# Side-chain replacements in a nanobody against a bacterial carrier domain

The target is a bacterial carrier domain-containing protein, and the sequence used here may be just one domain of it. The binder is a nanobody (VHH).

Target sequence: MTQQDIFELIVANTREIMPGLDQHSFKPEDRLADLGANSIDRADIVMMTLEALSLRIPLVELANARNIGELSALLHAKCA

Starting nanobody: QVQLVESGGGLVQAGGSLTLSCVASGRDISDFQVGWFRQAPGKEREFVAAIRRGGGSTNYADSVKGRFTISRDDAKNTVYLQMNSLKPEETAVYYCAASLGLRLTSRAGVYSYWGQGTQVTVSS

A model of the two together, with the target as the first chain:
Amino acid sequence: MTQQDIFELIVANTREIMPGLDQHSFKPEDRLADLGANSIDRADIVMMTLEALSLRIPLVELANARNIGELSALLHAKCA
Amino acid sequence: QVQLVESGGGLVQAGGSLTLSCVASGRDISDFQVGWFRQAPGKEREFVAAIRRGGGSTNYADSVKGRFTISRDDAKNTVYLQMNSLKPEETAVYYCAASLGLRLTSRAGVYSYWGQGTQVTVSS
């Protein structure tokens, strides 16, 4: 699974949790909090993404990701 | 980066059957959940059926349950919609769509990749 695939997966999960974003054009620099995701929404999106990647890592290891693009890169590195 | 092409549409009499195919290219369909949607003239696009990655679970709109069957053949990079006992109100353009999301969904907004559609016309 490529980094771009992980980006698209995060977008799909975000739209599942936040239907108001169905028409939003996602970019790597988008931040979930800026798009209106509260802390519960963000945790749900991340947990759905980890499940799809079969990753079992603590959420604290993702704390360095500032936007969706950085989150995609961190998760991609963990899949290696 | 996956391209989807639907086929198998056409004119059929009410009570008849059709099989739609959705062929993927550029990437393996095995990575995706796949859904079928349809849009009749003057109506919003509606969910028809979806199948999970690996084929373990399916979901159907209530209006087609028991008459339509979604299936996948990942070796042929193809997803099928078998439509039986067709009704005139099922006249529509049928679209195949794909998502990398694991959770099986009926929401069109979650699907990132879409085909061009195939016309199904059911005459009385």

The site on the target is mostly helical. It includes D5, E8, L9, A12, N13, R15, E16, M48, E51 and A52 in helices, and M1, P19 and D22 in loops. Residues are numbered sequentially along each chain, without an antibody numbering scheme. Nothing here is measured: all structures and binding effects are computational predictions.

The starting nanobody binds mainly through CDR3 in the model. Its L100 rests on target D5, L102 on target E51 and A52, and V110 on target A12, R15 and E16. Binder R103 lies along target M48 and forms a salt bridge with target E16, which also takes a hydrogen bond from binder T105. Binder R107 reaches target R15, P19 and D22, while R27 in CDR1 pairs with target D5.

Each variant carries one replacement and is compared with the parent sequence, meaning the best design up to that point.

1. In silico, G109→A should raise affinity for the target. The glycine, in CDR3, only grazes target R15 and D22. Alanine rests against D22, and its backbone forms a hydrogen bond with R15. The methyl group plausibly adds contact while restricting the freedom that glycine gives a loop. This variant becomes the parent sequence.

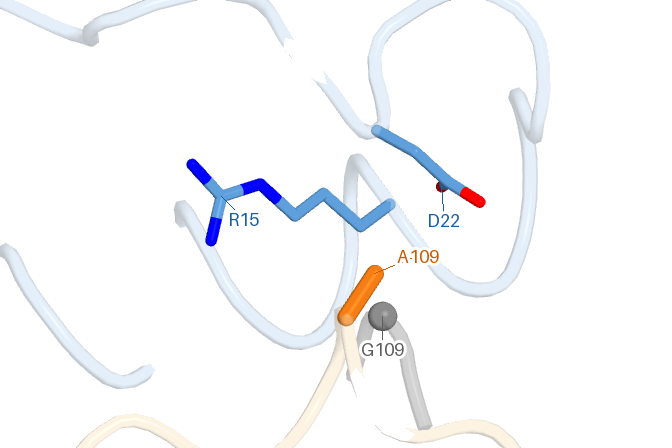
G109→A beside target R15 and D22, with the old side chain in gray, the new one in orange and the target's residues in blue. Here and below, any dashes link polar atoms that lie close in one sampled model; the description keeps to bonds found in a majority of the models.

2. Against the parent sequence, R53→E is predicted to lose on binding. This CDR2 arginine skims target A52, whereas glutamate finds no lasting partner. Binder L100 and Y113 gain contacts with target M1 and D5, respectively, but binder T105 loses its hydrogen bond to target E16. A negative charge is probably unwelcome near such an acidic surface. R53 stays.

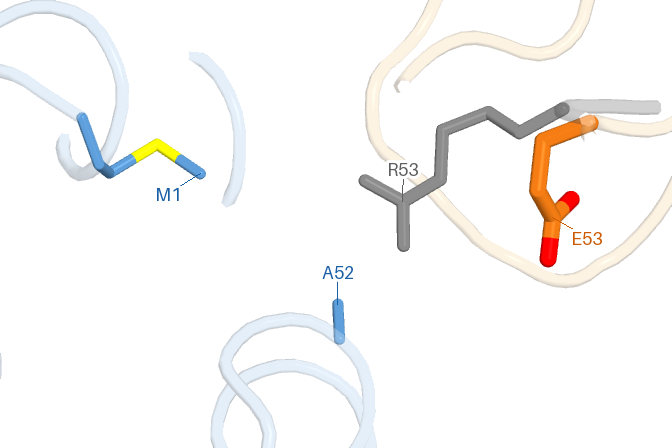
R53→E, shown with target M1 and A52.

3. According to the prediction, the A109→L variant binds the target far worse than the parent sequence. Alanine lies against target D22 and bonds through its backbone to target R15, but with leucine the complex cannot be placed reliably. A branched, greasy side chain may fit poorly between these charged residues. A109 stays.

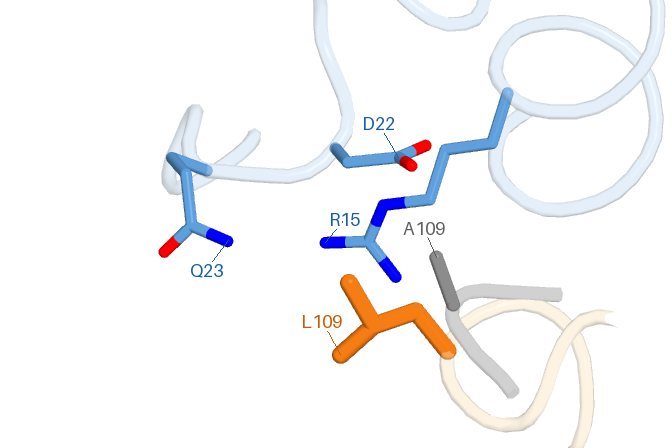
A109→L near target R15, D22 and Q23.

4. Next to the parent sequence, the A109→K variant is expected to bind much more weakly. Lysine might seem a natural partner for target D22, yet no dependable binding arrangement emerges to replace alanine's contacts. Target R15 and binder R107 already bring positive charge to this spot, which may count against adding more. The variant is discarded.

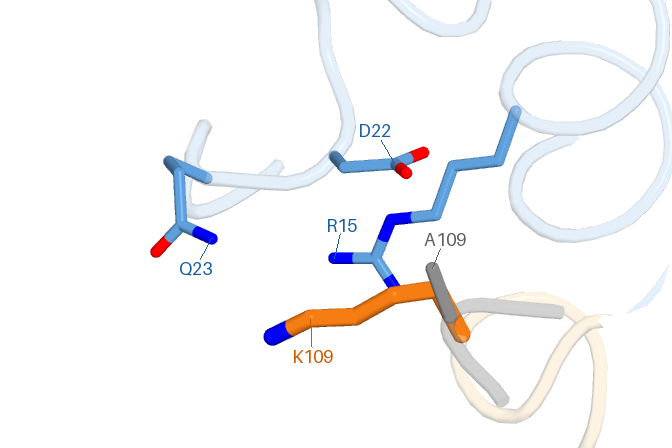
A109→K with target R15, D22 and Q23.

5. Against the target, the R103→L form is predicted to perform far worse than the parent sequence. This CDR3 arginine lies against target E16 and forms a salt bridge with it. Leucine has neither a charge nor a side-chain hydrogen-bond donor, and the model settles on no trustworthy complex. Losing that polar partnership is a likely cause. R103 is kept.

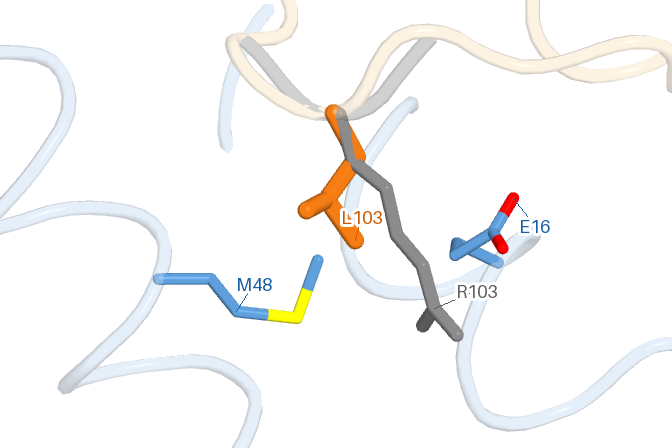
R103→L alongside target E16 and M48.

6. After A109→N, the computed affinity for the target is lower. Asparagine is fairly small and could in principle bond to target R15 or D22, both of which alanine contacts. Its predicted complex is too uncertain to show why it loses, but polarity alone is evidently not enough here. Alanine remains.

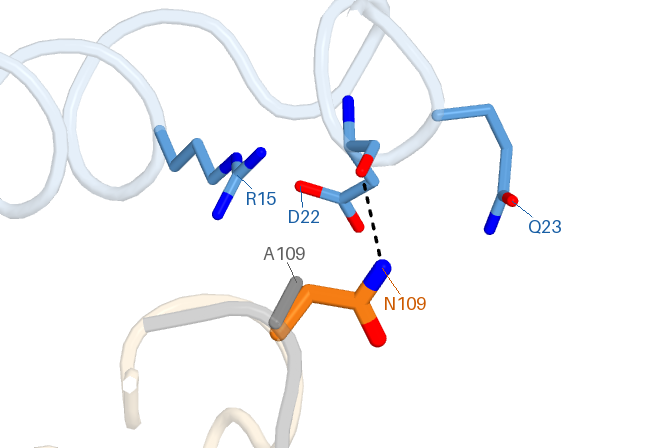
A109→N next to target R15, D22 and Q23.

7. In silico, R103→Y should leave affinity about the same. Tyrosine gives up arginine's salt bridge with target E16, lying instead against target M48 and E51 and forming a hydrogen bond with E51. Binder V110 also gains contact with E16. Set beside leucine, this suggests that the position needs a long side chain able to bond to a glutamate, charged or not. The parent sequence keeps R103.

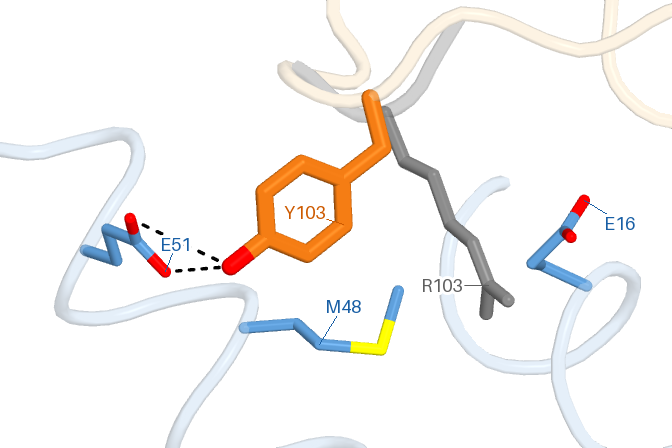
R103→Y among target E16, M48 and E51.

8. Against the parent sequence, A109→E is predicted to bind less well. Glutamate still touches target D22, but brings one negative charge close to another and lacks alanine's backbone hydrogen bond to target R15. Repulsion plausibly outweighs a new contact between binder V110 and target E16. The replacement is dropped.

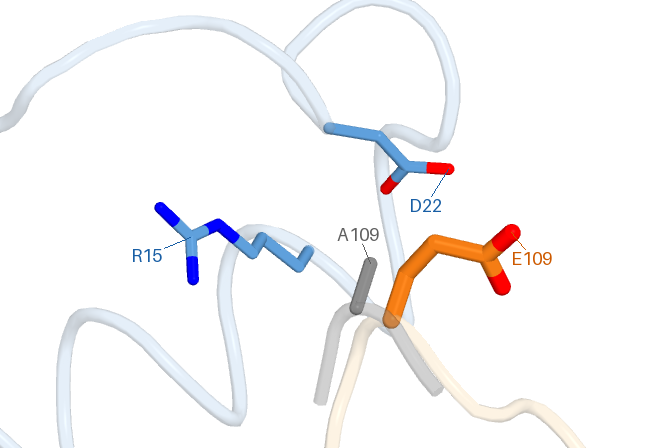
A109→E beside target R15 and D22.

9. According to the prediction, the A109→H variant binds about as well as the parent sequence. Histidine preserves both the backbone hydrogen bond to target R15 and the contact with target D22, and adds a hydrogen bond to target Q23. Size alone therefore cannot explain the losses at this position; a flat, polar ring seems to fit. With no clear gain, A109 stays.

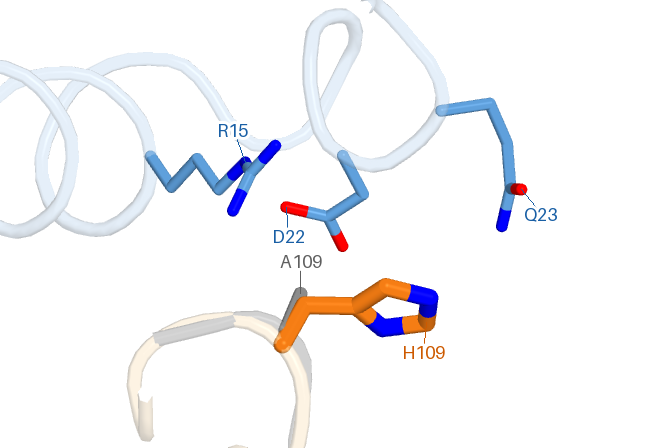
A109→H with target R15, D22 and Q23.

10. Next to the parent sequence, the V110→Q variant is predicted to bind worse. This CDR3 valine sits against target A12 and R15. Glutamine instead forms hydrogen bonds with the backbone of A12 and with target E16, while binder T105 loses its own bond to E16. Binder L100 and Y113 also pick up target M1 and D5, respectively. The new contacts apparently do not repay the loss of a compact nonpolar fit and the T105 bond. V110 is retained.

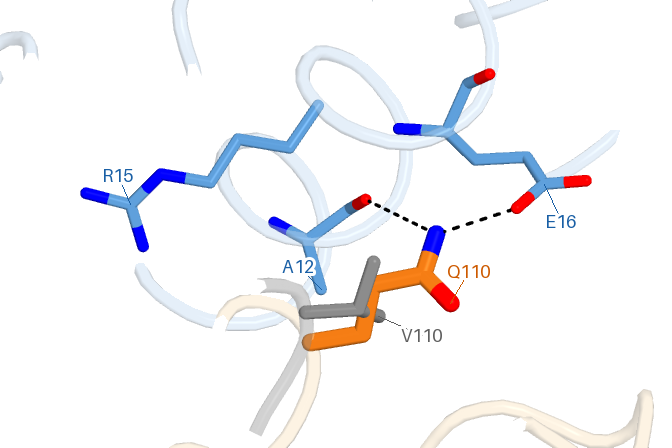
V110→Q against target A12, R15 and E16.

11. Against the target, the T105→I form performs far worse than the parent sequence in the model. Threonine, in CDR3, forms a hydrogen bond with target E16. Isoleucine is similarly branched but has no hydroxyl group, and its complex is not predicted with confidence. The hydroxyl probably matters, although the extra bulk could also contribute. T105 stays.

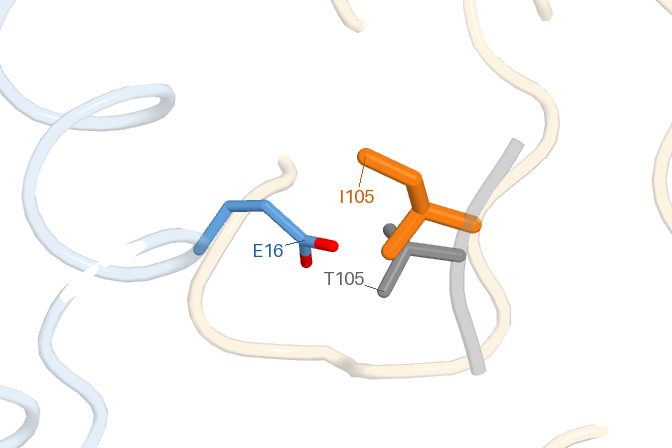
T105→I near target E16.

12. After G101→V, the predicted affinity for the target is higher. This CDR3 glycine only brushes target L9 and N13, whereas valine settles against target A12. Target E16 gains a salt bridge from binder R107 and contact with binder V110, though binder R103 no longer lies against it. Valine plausibly covers a small nonpolar patch and steadies the loop. It joins A109 in the new parent sequence.

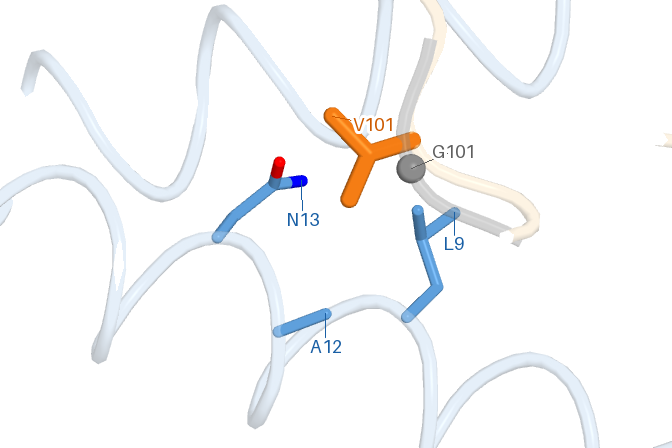
G101→V with target L9, A12 and N13.

13. In silico, L102→R should lower affinity for the target. The CDR3 leucine covers target E51 and A52; arginine keeps only A52 and forms no salt bridge with E51. Binder Y113 gains a hydrogen bond to target D5, but two others disappear: binder R53 to the backbone of A52, and binder T105 to target E16. This spot seems to reward nonpolar fit over opposite charge. L102 stays.

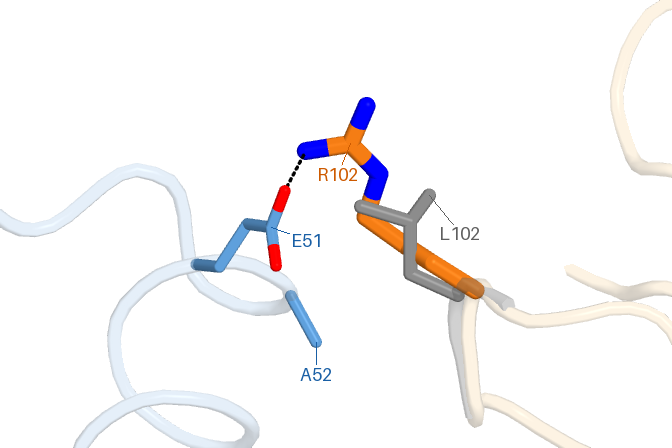
L102→R beside target E51 and A52.

14. Against the parent sequence, R53→W is expected to lose heavily on binding. In the current parent sequence, the arginine forms a hydrogen bond with the backbone of target A52. Tryptophan yields no reliable model of the complex. As glutamate also loses here, arginine's combination of flexible reach and positive charge may be what suits this position. R53 is kept.

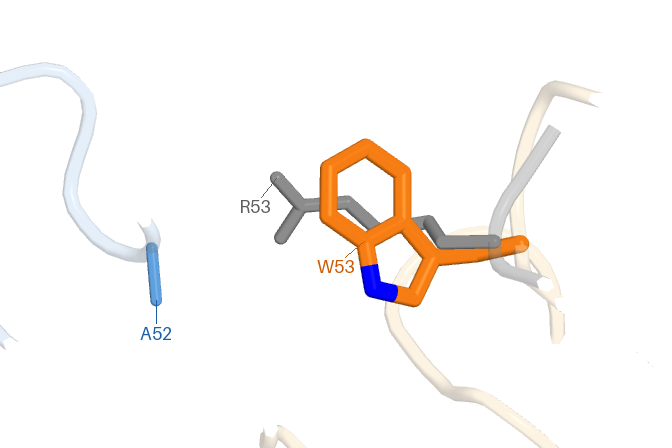
R53→W near target A52.

15. According to the prediction, the A109→I variant binds far worse than the parent sequence. Alanine rests on target D22, whereas isoleucine leans on target R15. Binder R107 loses contact with target P19, and binder V110 with target A12 and E16. Binder R103 and Y113 gain target M48 and D5, respectively, but the branched side chain appears to unseat its neighbors in the loop. A109 stays.

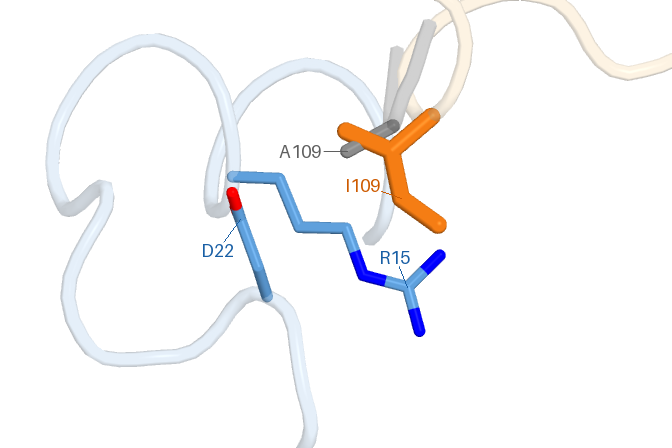
A109→I with target R15 and D22.

16. Next to the parent sequence, the R107→P variant is expected to bind far less well. This CDR3 arginine bonds to the backbone of target R15, forms salt bridges with target E16 and D22, and lies against target P19. Proline cannot supply those polar interactions and also constrains the backbone. No convincing complex is predicted, and either effect could be responsible. R107 remains.

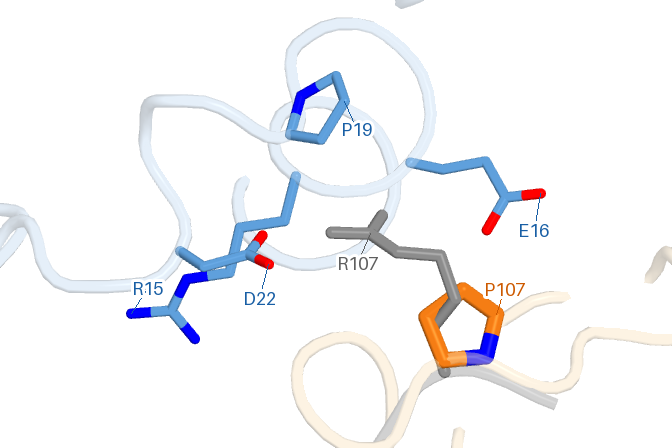
R107→P among target R15, E16, P19 and D22.

17. Against the target, the S99→V form is predicted to perform far better than the parent sequence. Both serine and valine at this CDR3 position only graze target A12, so direct contact does not explain the gain. Elsewhere, binder V110 gains contact with target R15 and binder Y113 forms a hydrogen bond with target E8, while binder R107 loses its salt bridge with target E16. Valine may help by shaping the loop from its base. This variant becomes the parent sequence.

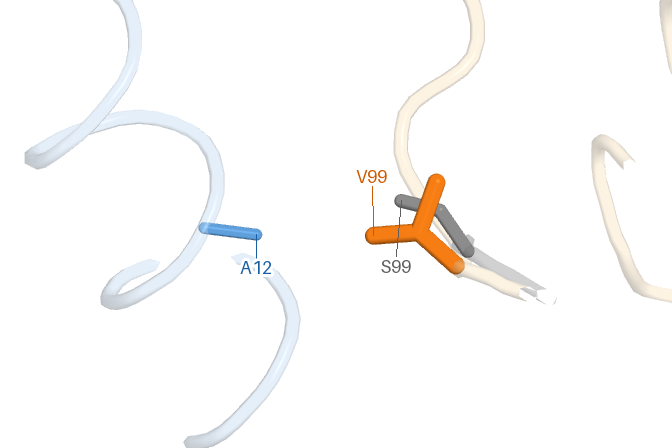
S99→V near target A12.

18. After R103→L, now made in the parent sequence carrying V99 and V101, the computed affinity is far lower. Arginine here forms a salt bridge with target E51, whereas leucine holds no stable contact. Binder Y113 switches from target E8 to D5, and binder R107 and A109 regain bonds to target E16 and R15, respectively. These shifts do not compensate, again suggesting that position 103 needs a polar link to a glutamate. R103 stays.

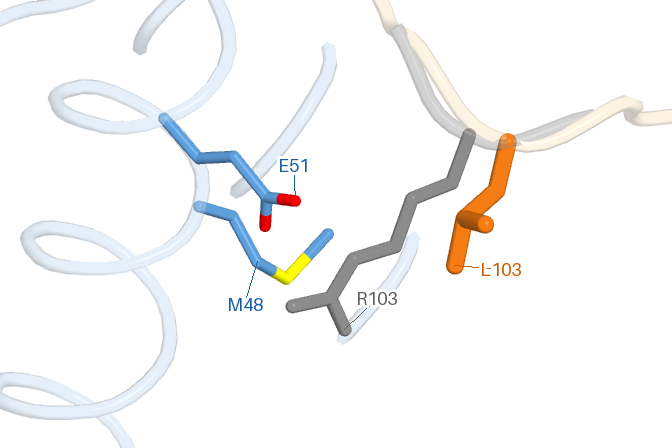
R103→L with target M48 and E51.

19. In silico, L102→R in this same parent sequence should sharply lower affinity. Leucine covers both target E51 and A52, but arginine touches only E51, still without a salt bridge. Binder A109 regains its backbone bond to target R15, and binder Y113 again trades target E8 for D5. In both backgrounds arginine covers just one of leucine's two partners, which points to a poorer fit. L102 is retained.

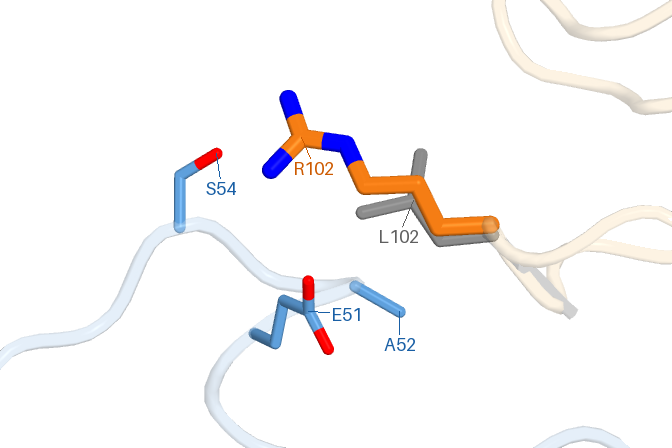
L102→R alongside target E51, A52 and S54.

The best design overall is variant 17, which carries S99→V + G101→V + G109→A. It is predicted to bind far better than the starting nanobody, and its interface is modelled with confidence.

Final nanobody: QVQLVESGGGLVQAGGSLTLSCVASGRDISDFQVGWFRQAPGKEREFVAAIRRGGGSTNYADSVKGRFTISRDDAKNTVYLQMNSLKPEETAVYYCAAVLVLRLTSRAAVYSYWGQGTQVTVSS

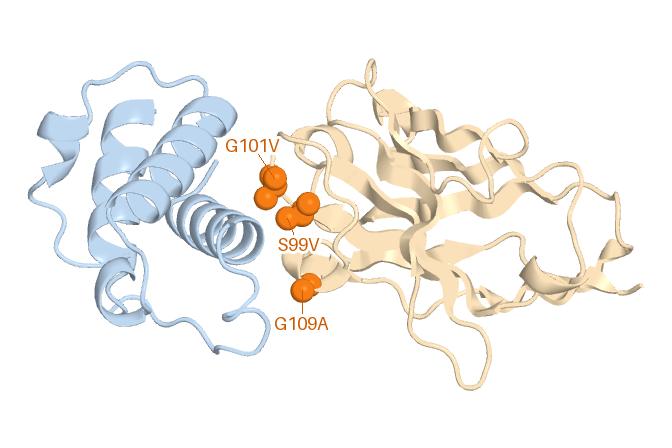
The whole final complex, with the target in pale blue, the binder in pale orange and the side chains that differ from the start as orange spheres.

For this target, the predictions favor a CDR3 that combines compact nonpolar side chains with well-placed hydrogen-bond donors. Binder L100 covers target M1, D5 and L9, V101 covers target A12, L102 covers target E51 and A52, and V110 covers target A12, R15 and E16. Valine is also favored at binder position 99, apparently through an indirect effect. At binder position 109 the choice is alanine against target D22, with histidine about as good.

The favored polar contacts largely address the target's acidic residues. Binder R27 pairs with target D5, R103 with target E51, and R107 with target D22, while also reaching target R15 and P19. Binder T105 bonds to target E16, Y113 to target E8, and R53 to the backbone of target A52. Tyrosine can stand in for R103 in the one background tested. Binder R27, L100 and Y113 are never replaced, so their roles rest on modelled contacts alone.

The predictions disfavor removing the polar groups at binder positions 103, 105 and 107, placing glutamate or tryptophan at 53, and exchanging L102 for arginine or V110 for glutamine. At 109 they disfavor branched hydrophobic side chains, lysine, glutamate and asparagine. Although the site is acidic, added positive charge does not help where it is tried; the predicted gains all come from small nonpolar side chains replacing glycine or serine in CDR3.